# A minibinder against a PadR family regulator

The binder covered a mostly helical surface of a PadR family transcriptional regulator from Geoglobus acetivorans, where hydrophobic patches lay among lysines and arginines. All structures and binding effects here are computed, with no experiments behind them.

Target sequence: MSDALKGMLKLLILRELESGEATGYELIERIGRIVSKKPSPGSVYPLLNELHDRGFLEVSVRGNRKIYSLSTKGKRALEELKERERMLILDKIRFLMEAGILSGESVDEAVTFVMERREKRWELFRIKNWFRLQEAILKAYRKNPEKTERAVEDAIRMFEAVGDSEGGKHEEV

Starting binder, 69 residues: DEEEEELDRLFNEIVARAVKILRSSGDDDDEKRAAKREIVVNLILDAFDFVIDFQMRVYYREFFDDDDE

Structure prediction before any mutation:
């Protein structure tokens, strides 16, 4: 496994734990959807052990399972990585403004918008079967685009109904 | 380093294509122009995500390797 892939897997582990604790199995499944090739347990568990030994992760036991979470050091590391990402985004936003693609708004607002957009991508990865759904949609689209678009429209209506029937009224009141 | 230069060239090419698309519609009405701008901005944001993800992969490797050595 390349050093670049190891570094990326370590980041993905930290990011998946930012929103809450997880088992190693859950981490392997989620990471496998993000990278082009699902990593083996034999490659991920040594990284989990390394991150724990270096103080980035905490481990607790519930029943027969190890549950991983971010330590204080792990949270700080993730914030440092996000700040580096912000700096790279800033450089590219300035380029886009010089090219005339973005105009009129403050640089800070544009950077914040892009950072928030990227963070929402990570939230979607927490949905069980998210990548399986994407693969199913792509496979169906290749066979029958029109039918697939109708199915996607139906799915959108189903998701909107979830918000209306359970949580929407509380937030409106 | 050489990969970083190739990445910058790719991003600049995507932006150049986007500018060409926006300029090739000089007589479009306001609705058509706004639709083209939305498409172009989303294409740039997708390319942007790819470039940032790639650059962060290089940084992640260095970030974690420094702690190992």
């Amino acid at each position: 496994m390349s050093d670049a892939l190891k570094g990326m897997l370590k980041l993905l582990i930290l990011r998946e734990l930012e929103s809450g604790e997880a088992t190693g199995y859950e981490l392997i499944e989620r990471i496998g959807r993000i990278v082009s090739k699902k990593p083996s347990p034999g490659s991920v568990y040594p990284l989990l052990n390394e991150l724990h030994d270096r103080g980035f992760l905490e481990v607790s036991v519930r029943g027969n399972r190890k549950i991983y979470s971010l330590s204080t050091k792990g949270k700080r590391a993730l914030e440092e990585l996000k700040e580096r990402e912000r700096m790279l985004i800033l450089d590219k936003i300035r380029f886009l403004m010089e090219a005339g693609i973005l105009s009129g708004e403050s640089v800070d607002e544009a950077v914040t918008f892009v950072m928030e957009r990227r963070e929402k991508r990570w939230e979607l990865f927490r949905i069980k079967n998210w990548f399986r759904l994407q693969e199913a949609i792509l496979k169906a689209y290749r066979k029958n685009p029109e039918k697939t678009e109708r199915a996607v429209e139906d799915a959108i209506r189903m998701f909107e109904a979830v918000g209306d029937s359970e949580g929407g009224k509380h937030e409106e009141v | 380093d050489e990969e970083e230069e190739e990445l910058d060239r790719l991003f600049n090419e995507i932006v150049a294509r986007a500018v060409k698309i926006l300029r090739s519609s000089g007589d479009d009405d306001d609705e058509k122009r706004a639709a083209k701008r939305e498409i172009v901005v989303n294409l740039i944001l997708d390319a942007f995500d790819f470039v940032i993800d790639f650059q962060m992969r290089v940084y992640y490797r260095e970030f974690f390797d420094d702690d190992d050595e």

Binder helix 2 ran along the surface from target I101, past K92, R117 and R118, to a patch around L14 and L51. Helix 1 lay against target K92, F95 and L96. Each step applied one or more swaps to the current lead, the best binder up to that point, and was compared with it.

## Along helix 2

Were the binder to take on I44N and F64Q, the predicted result would be a large loss of binding. Binder I44 had rested on target I101, and F64 on K10, L14 and L51. The variant could not be placed with confidence. Both swaps put polar amides on greasy surfaces, so either may have been responsible.

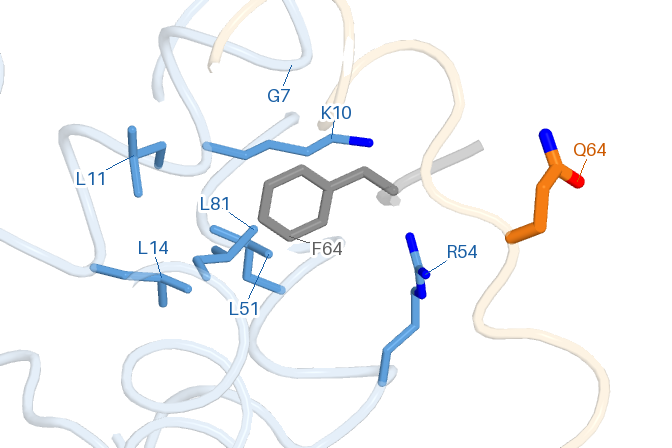
F64Q overlaid on the earlier pose near target K10, L14 and L51, with the old side chain gray, the new one orange and target residues blue. These views use one predicted model apiece and draw its polar contacts as dashes; a bond that most other predictions lack is treated as absent in the text.

I44V left the design a stronger binder in the model and became the current lead. The valine kept target I101 and also met L96. A shorter side chain that was still hydrophobic apparently sat better against this patch.

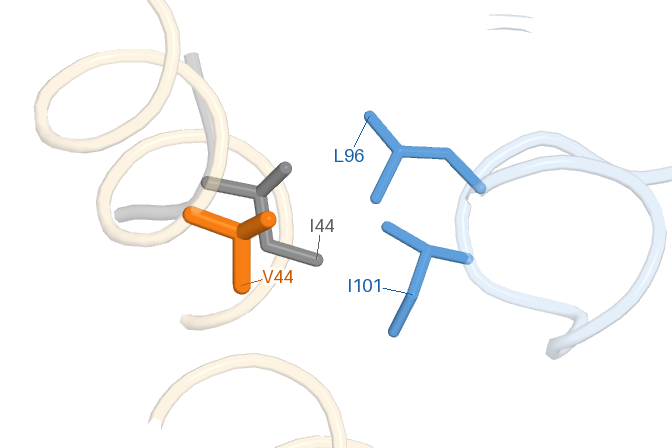
I44V beside target L96 and I101, with the old binder overlaid on the new pose.

Against the current lead, I52V was predicted to be about equivalent and was not kept. Valine held target I89 and K92 but let go of L88 and R118, while binder L45 picked up target F113. The gain may have offset the losses.

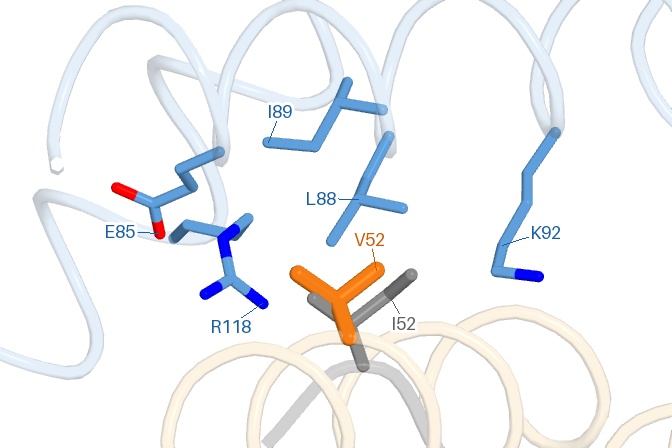
I52V among target L88, I89, K92 and R118.

There was reason to expect that F48D with F64Y would make binding far weaker. Binder F48 had nestled among target I89, K92, I93, L96 and V114, whereas aspartate touched only K92. Tyrosine at 64 lost target L51 and the backbone hydrogen bond to R54, and the pose shifted. A charge in a hydrophobic hollow was a likely cost, though neither swap was tried alone.

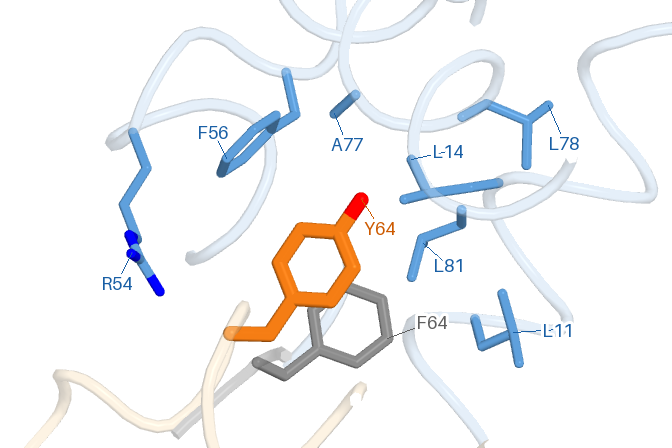
F64Y near target L14, F56, A77 and L81.

Together, F11I, V19Y, F48K and R57M greatly weakened predicted binding. No reliable pose emerged. Binder F11 had covered target F95 and L96, V19 had met A99 and I101, and R57 had only grazed A4. Lysine at 48, entering a hydrophobic site beside target K92, was one suspect among several.

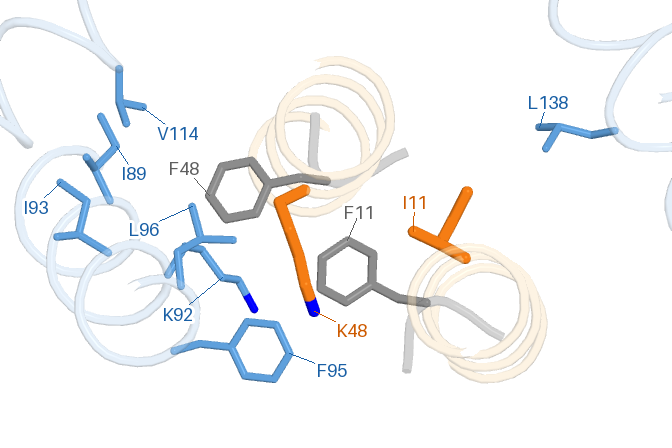
F48K and F11I near target I89, K92, F95, L96 and V114.

## Both helices and the target's K92 region

With N12E and Y60T, the expected result was an improvement in binding, and both were carried forward. Residue 12 stayed on target F95. Threonine at 60 kept target L11 and L81 but gave up G7 and M8, while binder F64 gained target F56 and binder D67 paired with target R54. Removing the bulky ring may have let this end of the helix settle, although N12E could also have contributed.

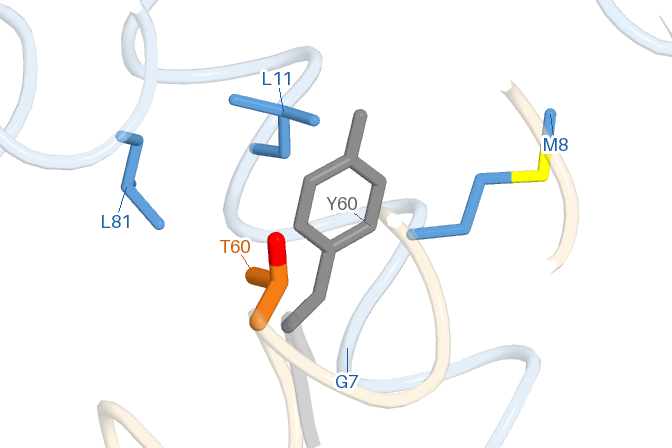
Y60T beside target G7, M8, L11 and L81.

E12D, A18D, V41P and M56R left a much weaker predicted binder. Its position on the target was uncertain. Previously, binder E12 had touched target F95, A18 and V41 had lain near I101, and M56 had spanned L81, R84, E85 and L88. Proline could have disrupted helix 2, and the new charges at 18 and 56 probably suited their hydrophobic neighbors poorly.

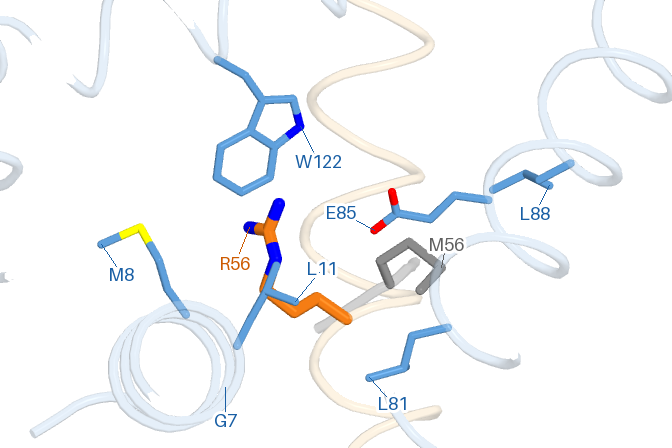
M56R near target L11, L81, E85 and L88.

Compared with the current lead, D1S plus F48L was computed to be stronger, and the pair was adopted. Residue 1 had no lasting contact in either form. Leucine at 48 kept target K92 and V114 but lost I89, I93 and L96. The contacts did not explain the gain, though they suggested that this site could do without an aromatic ring.

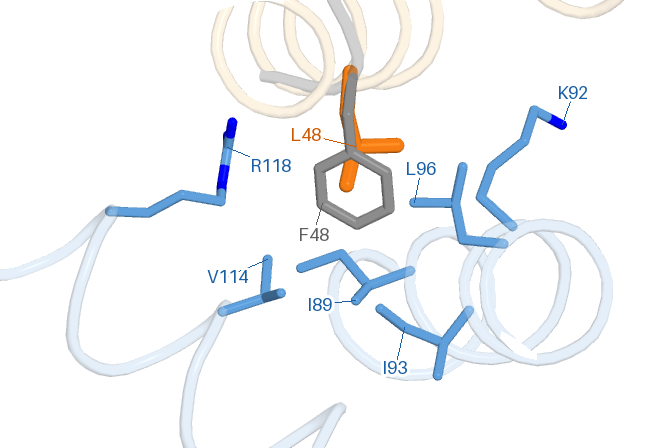
F48L among target I89, K92, L96 and V114.

The model gave reason to expect that Y59L would make binding neither stronger nor weaker, and it was set aside. Leucine stayed on target R84 but lost L81, and binder M56 slipped off R84. The tyrosine ring seemed to contribute little.

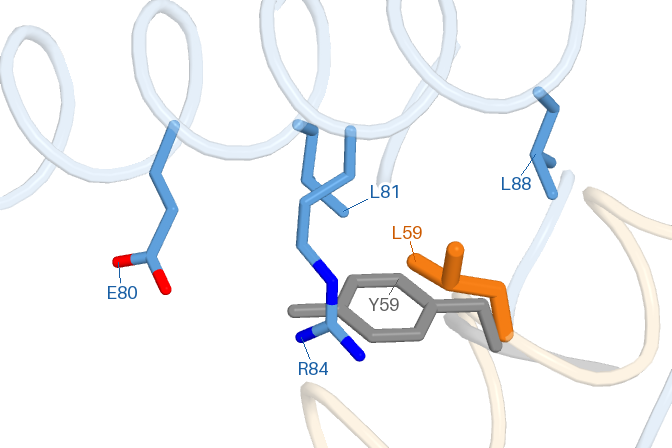
Y59L near target L81 and R84.

F11L with L45K sharply weakened modelled binding. Leucine at 11 kept target K92 but no longer reached F95 or L96. Binder L45 had lain against target R117 with a backbone hydrogen bond, whereas lysine only brushed L102, F113 and R117. The salt bridge from binder D49 to target R121 also vanished. Lost hydrophobic cover and a positive charge beside arginine were both plausible causes.

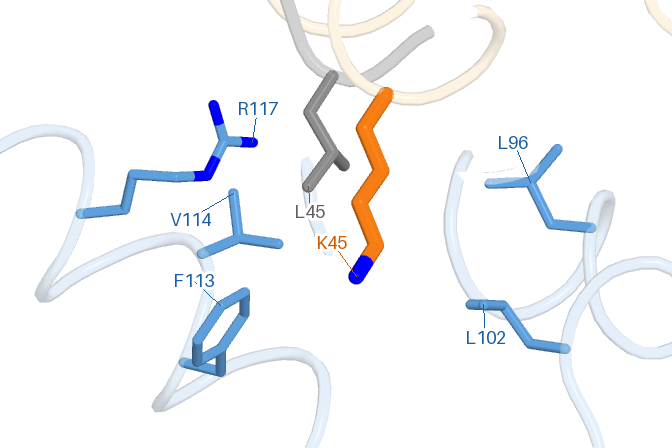
L45K near target L102, F113 and R117.

## The end of helix 2 and the tail

Were M56N, R61F, F64M and D67E introduced, the predicted result would be a loss of binding. Asparagine at 56 retained only target E85, and phenylalanine at 61 kept D3 while trading A4 for K6. Methionine at 64 lost target G7, L51 and L81, and glutamate at 67 dropped the salt bridge to R54. Thinner packing at 56 and 64 may have mattered, but the effects could not be separated.

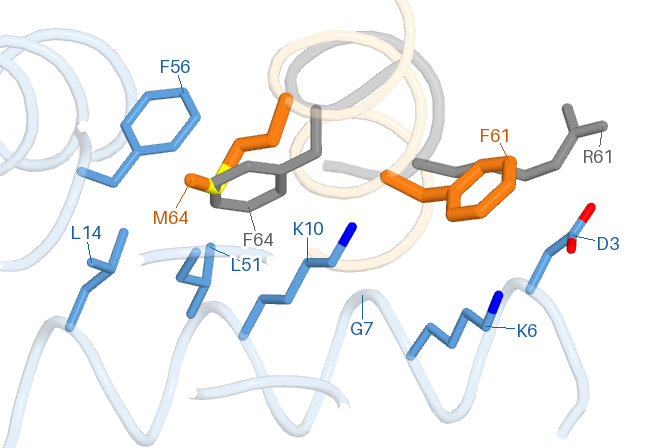
F64M and R61F near target D3, K6, K10, L14 and F56.

D68N left a roughly equal binder by prediction and was not retained. The aspartate had only skimmed target R54, and asparagine found no consistent partner. Binder D66 took over the R54 salt bridge from D67, suggesting that the tail's acids could stand in for one another.

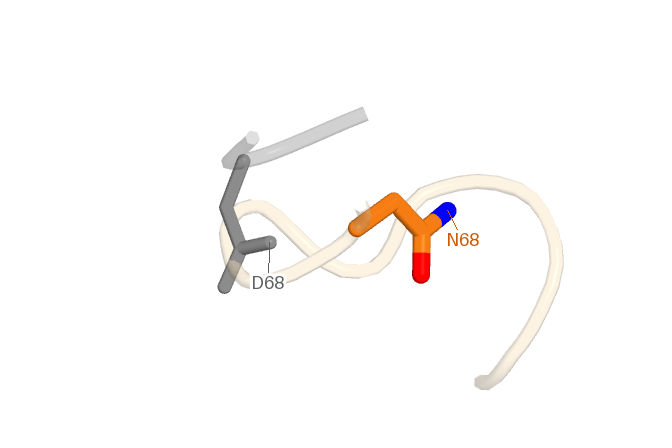
D68N with the old binder overlaid on the new pose and no target residue close enough to draw.

Relative to the current lead, F11D with F63Y was predicted to be far weaker. Tyrosine at 63 kept target A77, E80 and L81 and added a hydrogen bond to E80. Aspartate at 11 lost target L96 and formed a salt bridge to K92, while binder D8 lost its own. Binder V15 also left target L96. The new polar contacts probably could not repay the lost packing along helix 1.

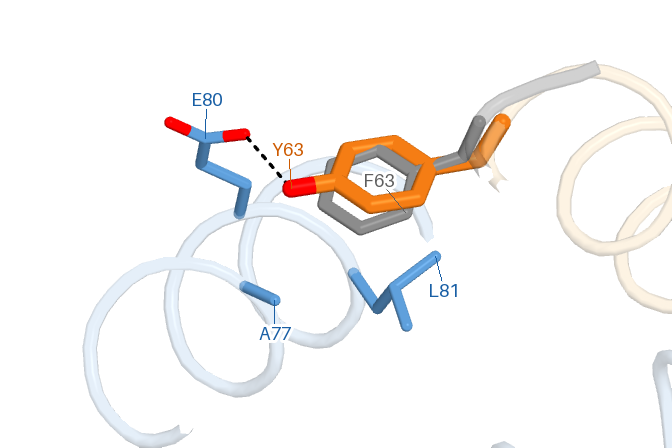
F63Y beside target A77, E80 and L81.

## Around target M8, L81 and L88

There was reason to expect that E4M, R57Y, Y59Q and E69D would make binding stronger, and all four entered the current lead. Methionine at 4 reached target L88, where glutamate had made no stable contact. Tyrosine at 57 lay on target M8 and L11 instead of A4 and M8, and glutamine at 59 traded packing for a hydrogen bond to R84. Residue 69 remained free. Binder Q55 also gained a hydrogen bond to target K92. The benefit could not be assigned to any one swap.

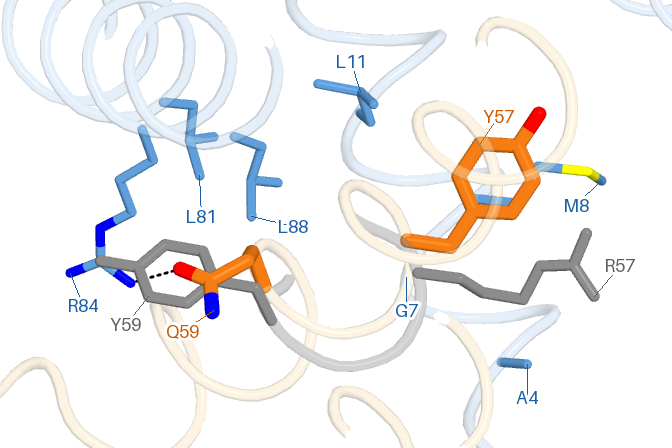
R57Y and Y59Q near target M8, L11, L81 and R84.

M56K with F64S heavily weakened binding in the model. Lysine at 56 paired with target E85 but lost L81 and L88 and came near the like charges of R15 and R118. Serine at 64 just grazed target K10 and R54, abandoning L14, L51 and F56. A salt bridge seemed a poor exchange for so much hydrophobic contact.

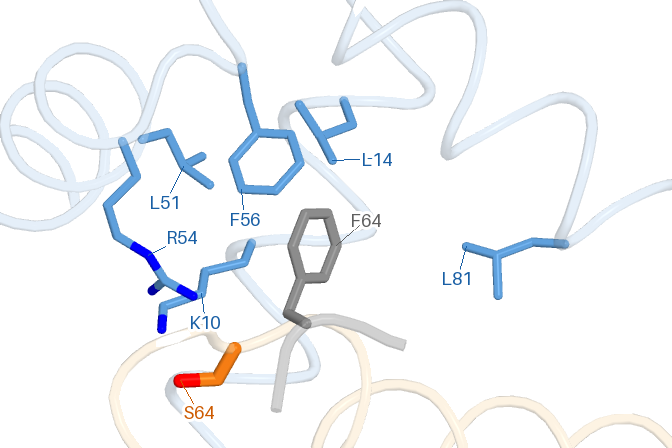
F64S near target K10, L14, L51, R54 and F56.

Taking on Y57E would bring essentially no change in predicted binding, so tyrosine stayed. Glutamate exchanged packing on target M8 and L11 for contact with A4, L5 and G7, and hydrogen bonded to the backbone of L5, G7 and M8. These two ways of engaging the target appeared comparable.

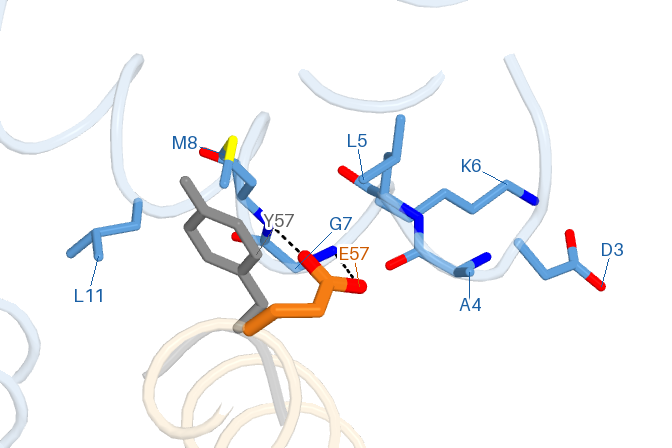
Y57E beside target A4, L5, G7, M8 and L11.

## Near target F95 and A77

V15A with V19L left an about equally good binder in the calculations and was not adopted. Alanine at 15 kept target F95 but lost L96, leucine at 19 stayed on I101, and binder F11 came off F95. This stretch seemed to tolerate modest changes in hydrophobic size.

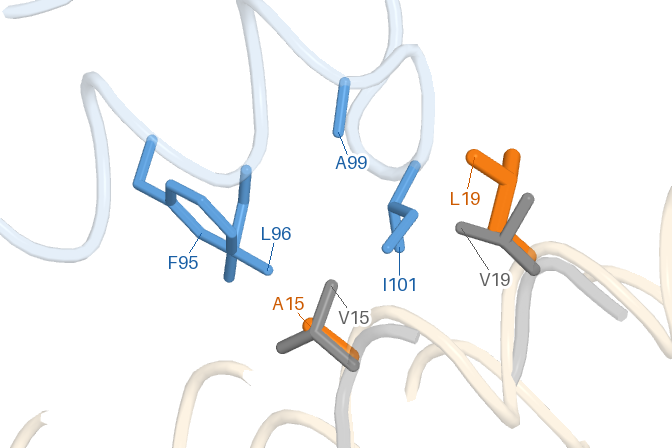
V15A and V19L near target F95, L96 and I101.

Against the current lead, N42D, T60S, F63W and D69Y were predicted to be weaker. Residue 42 remained at the fringe of target R117, tryptophan at 63 kept the same partners, and tyrosine at 69 found target F56 and K73. Serine at 60 hydrogen bonded to the target's G7 backbone but lost K10, L11 and L81, and binder Q59 lost its bond to target R84. Threonine's missing methyl group was one possible cause.

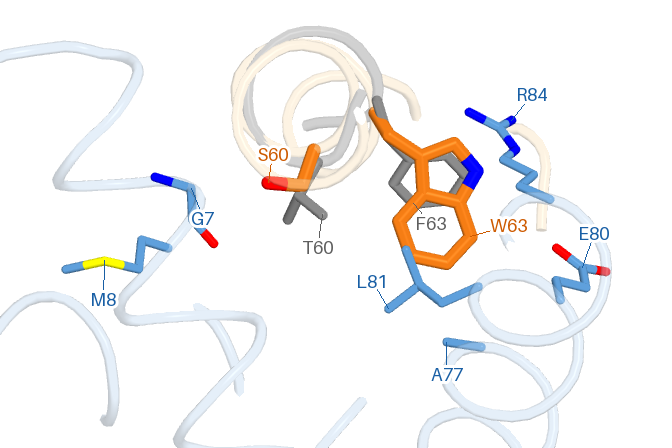
F63W and T60S near target G7, A77, E80 and L81, with the old binder overlaid on the new pose.

## The whole interface

The best design carried D1S, E4M, N12E, I44V, F48L, R57Y, Y59Q, Y60T and E69D. It was predicted to bind far better than the start, with a confidently modelled interface.

Final binder: SEEMEELDRLFEEIVARAVKILRSSGDDDDEKRAAKREIVVNLVLDALDFVIDFQMYVQTREFFDDDDD

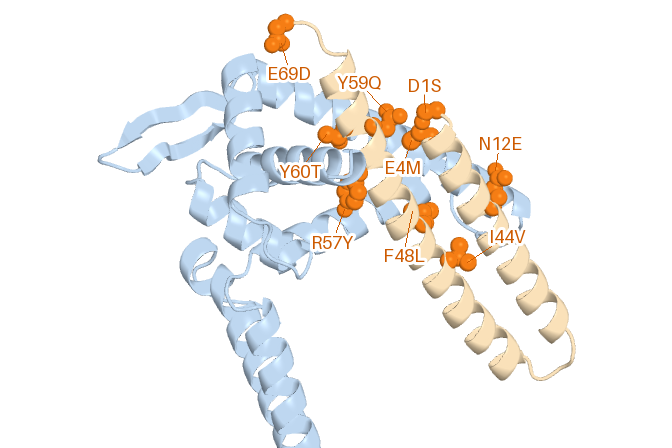
The final complex, with the target pale blue, the binder pale orange and side chains that differ from the start as orange spheres.

The predictions favored hydrophobic side chains along both binder helices: F11 on target F95 and L96, V44 on L96 and I101, L48 and I52 by K92, M56 on L81 and L88, and F64 on L14, L51 and F56. Every variant that replaced F11, M56 or F64 fared worse, though always alongside other swaps. Smaller residues were favored at 44 and, in paired swaps, at 48 and 60, where leucine and threonine still offered nonpolar surface.

Around this core, the favored design set binder D8 against target K92, and D46, D49 and D53 against R117, R118 and R121, with Q55 and Q59 hydrogen bonding to K92 and R84. Positions 57, 59 and 68 accepted different chemistries. The predictions argued against charged or small polar residues at 11, 44, 48, 56 and 64, even where they offered a new salt bridge, and against positive charges next to the target's arginines.